Mutating a minibinder against a bS18 acetyltransferase

The target is the [ribosomal protein bS18]-alanine N-acetyltransferase from Bacillota.

Target sequence: MIVRPAVRQDAAGIYDIETESFSVPWSRESIDHELEHTELTRYYVLVRDDGYIAGYAGLWRVTDEGQITNIALRKDVQGKGYGELLVRVMMEKAFEEGCMDIFLEVRVSNIPALGLYRKLGFEVLSVRKSYYSEPVEDAYVMGCQKEKYKWAVK

Starting binder: MSEEERKKKIQEKLELLKKGYGPGLAIWVLRILQFSPPEEREAKAEKVIKLVPPELHPKIREILRLYPGGMDIPVFFQSAQVN

All structures and effects here are computed, not measured by experiment.

The W28Y variant is predicted to bind tighter than the starting design. Binder Trp28, in the second helix, lies against the target's Trp60, Val62, Glu65 and Gln67. Tyrosine gives up Trp60 but keeps Val62 and Gln67, and hydrogen bonds to Glu65. A ring with a polar tip seems to suit this partly greasy, partly polar patch. This variant becomes the working design.

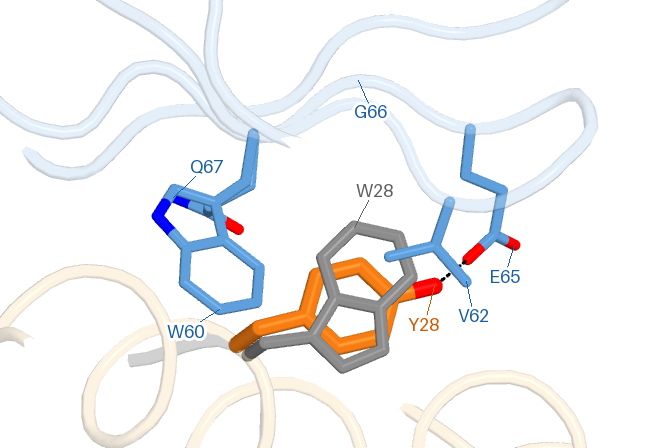
W28Y beside target Trp60, Val62, Glu65 and Gln67, with the old side chain gray, the new one orange and the target's residues blue. Each close-up shows one of several predicted models, with close polar atoms joined by dashes; the text follows the consensus of the predictions, so the two can differ.

If A80K is made, the binder is expected to bind worse. Ala80, in the binder's tail, touches target Ile71 and makes a backbone hydrogen bond to Asn110. Lysine trades these for Phe22, Thr69 and Asn70, with no salt bridge to offset the likely cost of tucking in a charge.

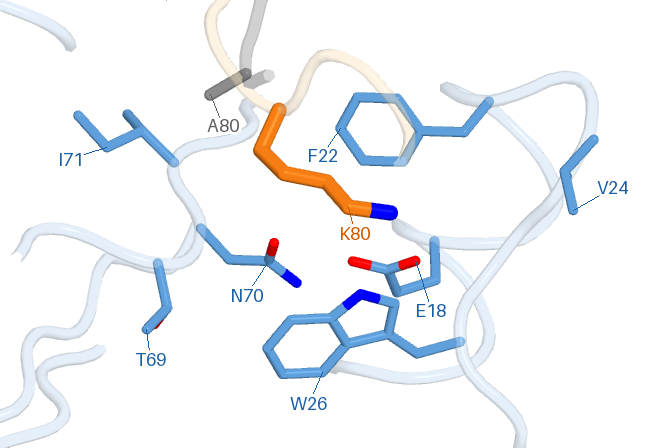
A80K near target Phe22, Thr69, Asn70 and Ile71.

P23M sends predicted binding sharply downward. Binder Pro23, at the start of the second helix, nestles against target Trp26, Ser30 and Glu34. With methionine, the binder cannot be placed reliably. Proline's compact, rigid ring may both fit the surface and set up the helix.

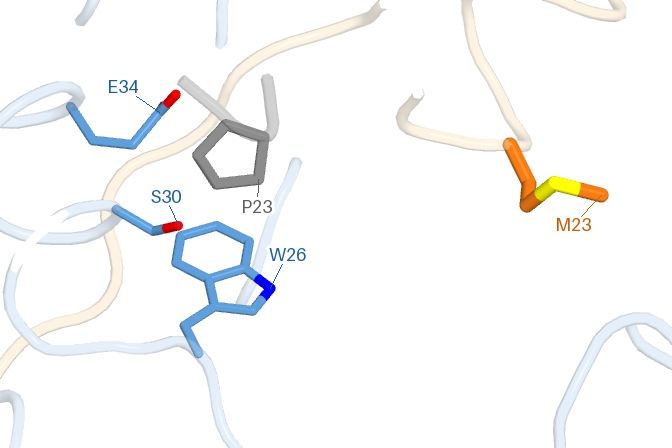
P23M laid onto the earlier pose, by target Trp26, Ser30 and Glu34.

With K19H in place, the modelled grip on the target is weaker. Lys19, in the binder's first helix, hydrogen bonds through its backbone to target His33. Histidine only grazes Glu29 and His33, and nearby binder Tyr21 loses its bonds to target His37 and Glu39, suggesting a local loosening.

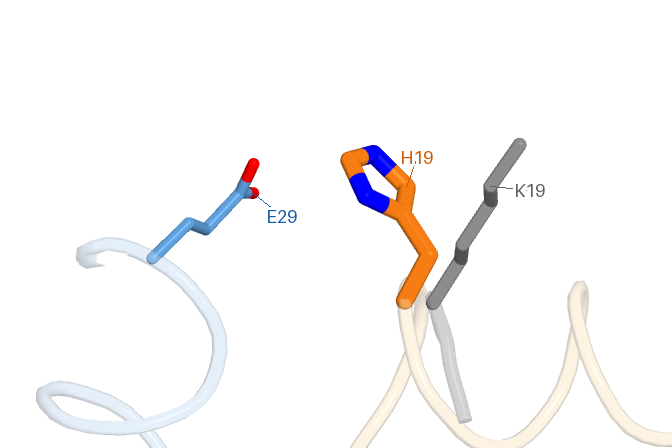
K19H near target Glu29.

The A80D variant and the working design are predicted to bind about the same. Aspartate exchanges alanine's contacts with target Ile71 and Asn110 for one with Tyr132, apparently an even trade. Alanine stays.

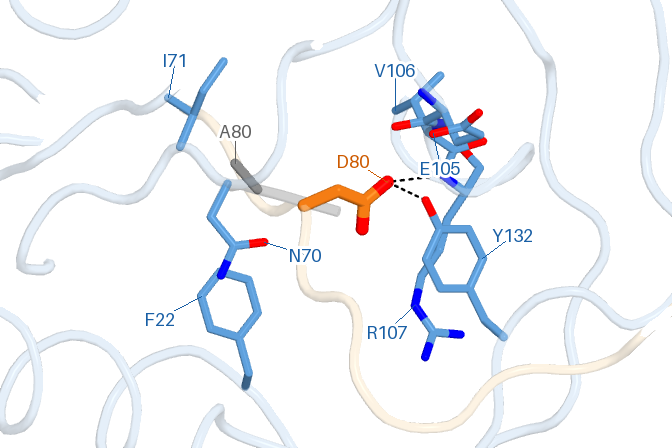
A80D among target Ile71, Arg107 and Tyr132.

If Y21A+Y28A+Q78R+Q81R is made, predicted binding is far worse, and no dependable complex emerges. The alanines remove two binder rings, one against target His37, Leu40 and Trp60, the other against Val62 and Gln67. The arginines add bulk and charge where the tail meets target Phe22 and Ile71. Any of these could contribute.

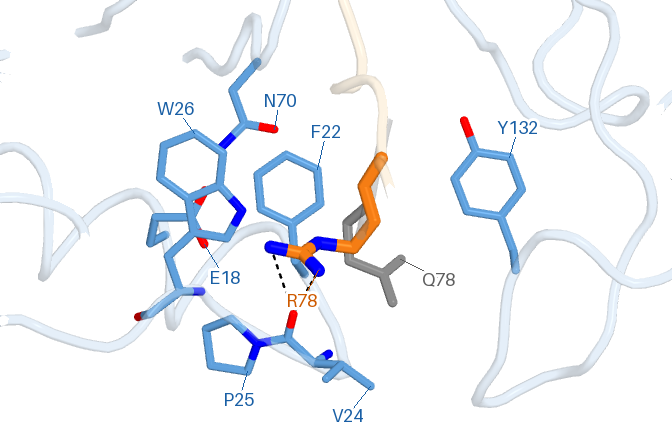
Q78R near target Phe22, Trp26 and Tyr132.

For G24T, computed binding moves downward. Binder Gly24 makes a backbone hydrogen bond to target Glu34. Threonine keeps it, adds another and reaches Thr41 and Trp60, but binder Tyr21 and Leu25 both lose Trp60. A side chain here probably displaces more useful neighbors.

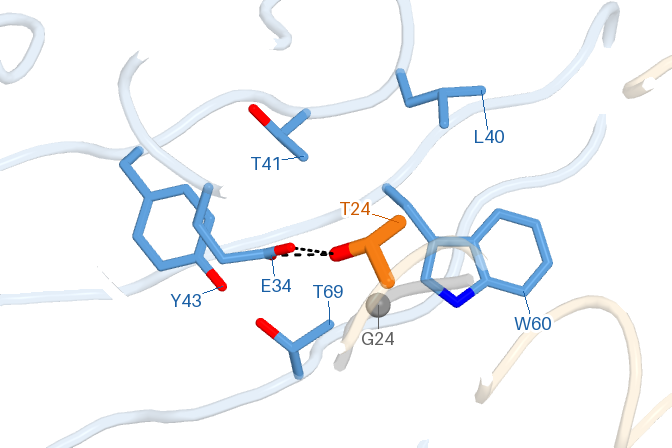
G24T beside target Glu34, Thr41 and Trp60.

With K18R+P23V+L25M+F77V in place, the target is predicted to be engaged far worse, and the binder's position becomes uncertain. Binder Lys18 and Phe77 had only marginal contacts, whereas Leu25 rested on target Trp60. Losing Pro23 is a natural suspect after P23M, though this variant does not isolate it.

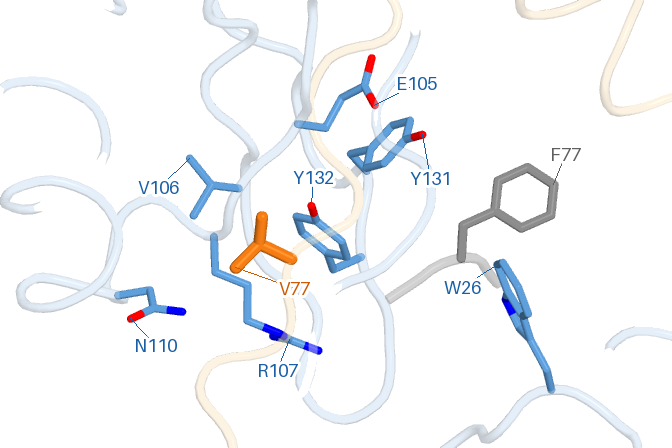
F77V laid onto the earlier pose, near target Trp26, Tyr131 and Tyr132.

The K19H+L25V+R31Y+F76Q variant is modelled to bind much more weakly. In the second helix, Val25 still touches target Trp60, and Tyr31 keeps Phe103 but forfeits arginine's salt bridge to Glu65 and hydrogen bond to Gln67. Binder Gln76 gains bonds to target Ser133, while His19 again loses the bond to His33. K19H was unfavorable alone, and the lost charge pair may add to that.

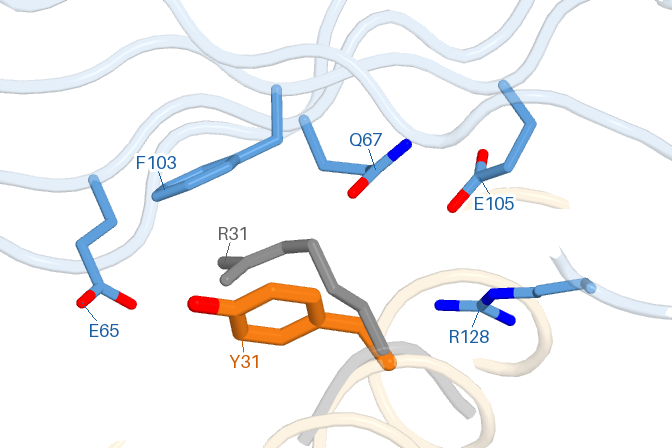
R31Y among target Glu65, Gln67 and Phe103.

If V52I+D72E+V75A+A80K is made, the binder is expected to bind better. Binder position 52 still only brushes target Leu40, Glu72 lets go of Lys129, and Ala75 moves from Tyr131 to Val24. This time binder Lys80 forms a salt bridge with target Glu18, hydrogen bonds to Val24's backbone and pairs its own backbone with Thr69 and Ile71. Since A80K alone was unfavorable, the accompanying mutations may let the tail settle where lysine finds a partner. All four join the working design.

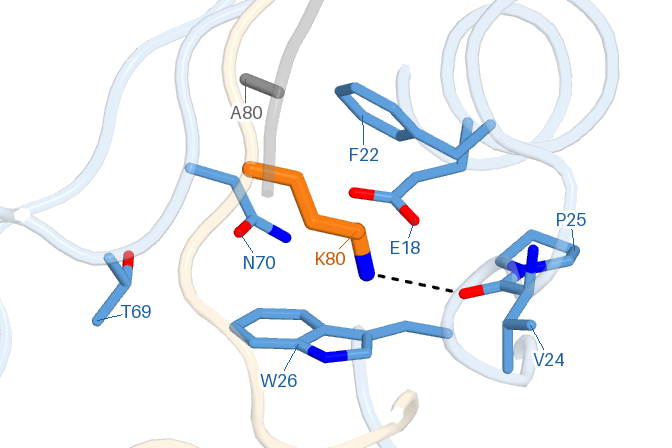
A80K by target Glu18, Val24, Thr69 and Asn70, with the old binder laid onto the new pose.

K44F takes predicted binding steeply downward. Lys44, in the binder's third helix, forms a salt bridge with target Glu65. Phenylalanine cannot pair with an acid and finds no lasting contact. The binder shifts, and its Lys13 takes up Glu65, which suggests that the original pair helps hold the orientation.

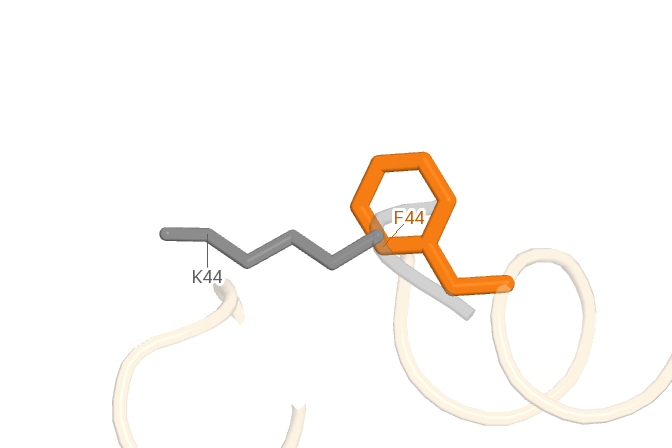
K44F with the old binder laid onto the new pose and no target residue close enough to draw.

With K8R+F77D+V82L in place, the predicted hold on the target is stronger. Binder position 8 stays clear of the interface. Where Phe77 only skimmed target Tyr131, aspartate meets Val24 and Tyr132 and hydrogen bonds to Ser133's side chain and backbone. Binder Leu82 keeps valine's backbone pairing with target Ile71 and its Ala72 contact, exchanging Ser21 and Phe22 for Leu73 and a backbone bond to Asn110. Either tail mutation could explain the gain, and all three are carried forward.

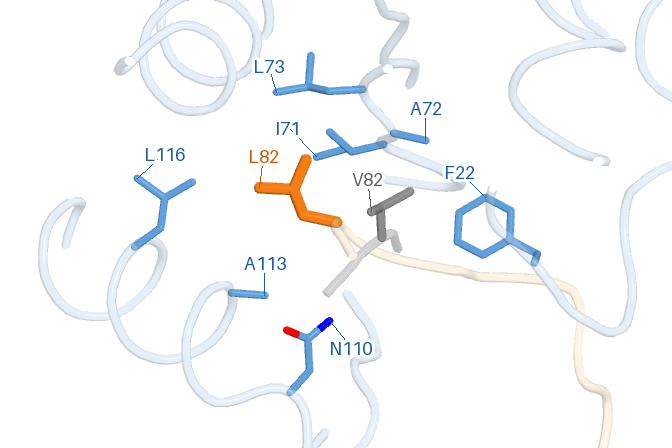
V82L among target Ile71, Ala72, Leu73 and Asn110.

Against the working design, the F35N variant is predicted to bind far more weakly. Binder Phe35, just past the second helix, covers target Leu125, Ser126 and Val141. Asparagine makes no stable contact and the binder docks differently, so this largely nonpolar patch seems to need a hydrophobic partner.

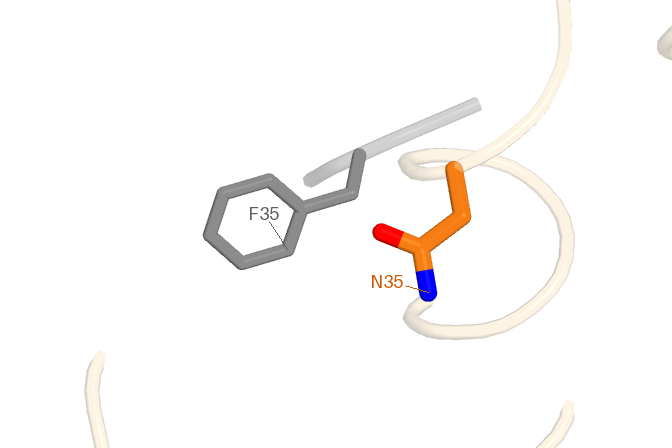
F35N with the old binder laid onto the new pose and no target residue within drawing range.

If Q34V is made, computed binding is worse. Binder Gln34, at the end of the second helix, hydrogen bonds to target Ser126 and Arg128. Valine still touches Arg128 but can make neither side-chain bond, the likely cost.

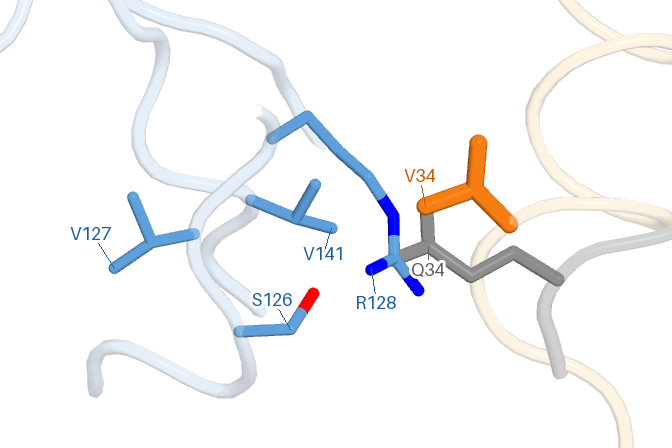
Q34V beside target Ser126 and Arg128.

For P23N, the predicted direction is strongly downward. Asparagine keeps target Trp26 and hydrogen bonds to Ser30, but loses Glu34, while binder Lys19 and Tyr21 lose their backbone bonds to target His33 and His37. As with methionine, proline's shape and stiffness appear hard to replace.

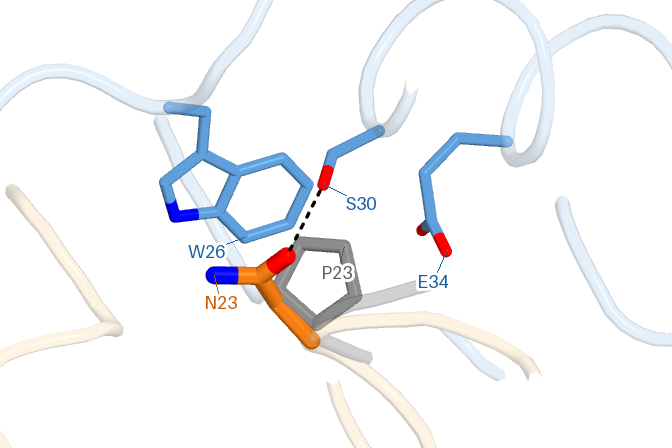
P23N against target Trp26, Ser30 and Glu34.

With Y21F+F76G+D77T+L82P in place, modelled binding is much poorer. Binder Phe21 keeps the ring contacts but drops the hydrogen bonds to target His37 and Glu39. In the tail, Gly76 releases target Tyr131, Thr77 loses Ser133, and Pro82, lacking a backbone NH, no longer pairs with Ile71. These losses cannot be weighed separately.

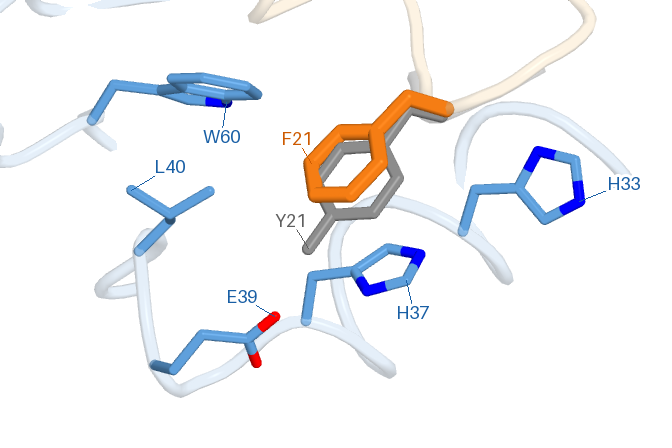
Y21F beside target His37, Glu39, Leu40 and Trp60.

The Y21L+I27K+R31L variant is expected to bind far more weakly. Binder Leu21 touches target His33 and Trp60 but loses His37, Glu39 and Leu40. Binder Lys27 keeps isoleucine's contacts with target Gln67 and Thr69 and adds a salt bridge to Glu105, while Leu31 keeps Phe103 but loses the bridge to Glu65. The new charge pair apparently cannot make up for the rest.

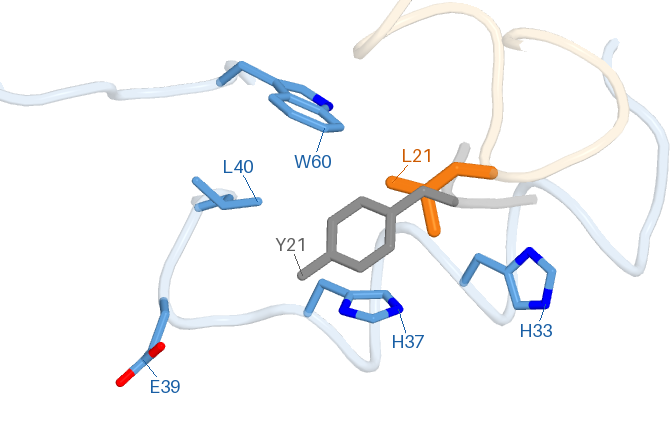
Y21L near target His33, His37 and Trp60.

If V48L is made, the binder is predicted to bind better. Both valine and leucine at this third-helix position rest against target Val62. The longer side chain may fit more snugly, and binder Tyr28 regains target Gln67, but Tyr21 and Phe35 shed contacts, so the interface does not clearly explain the gain. The mutation is kept.

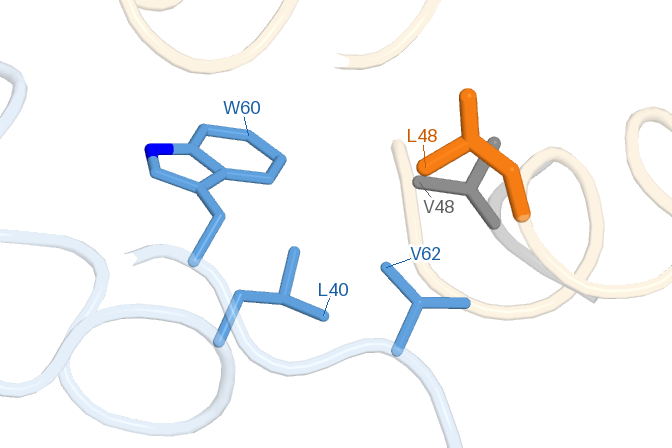
V48L near target Leu40, Trp60 and Val62.

This last variant is the best overall, with a confidently modelled interface and far better predicted binding than the start. It carries K8R+W28Y+V48L+V52I+D72E+V75A+F77D+A80K+V82L.

Final binder: MSEEERKRKIQEKLELLKKGYGPGLAIYVLRILQFSPPEEREAKAEKLIKLIPPELHPKIREILRLYPGGMEIPAFDQSKQLN

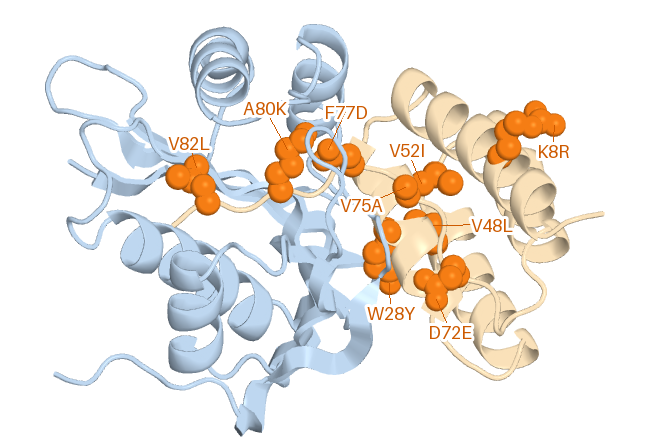
The final complex, with the target pale blue, the binder pale orange and side chains that differ from the start as orange spheres.

For this target, the predictions favor a closely fitted helix, with binder Pro23 against target Trp26, Ser30 and Glu34, and glycine at 24. They favor tyrosine at binder position 28 and leucine at 48 around target Val62, lysine at 44 for Glu65, and a hydrogen-bonding glutamine at 34 for Ser126 and Arg128. Binder Lys19 and Phe35 are worth keeping, although Phe35's contacts fade in the final model. So are Tyr21 and Arg31, on weaker evidence, since they were only changed in groups.

In the tail, the predictions favor backbone pairing with target Tyr131 and Ile71, aspartate at binder position 77 for Ser133, leucine at 82, and lysine at 80 provided it reaches Glu18, all side chains that helped only in combinations. They disfavor replacing Pro23, crowding position 24, putting a polar residue at 35, or swapping the polar partners at 34 and 44 for greasy ones.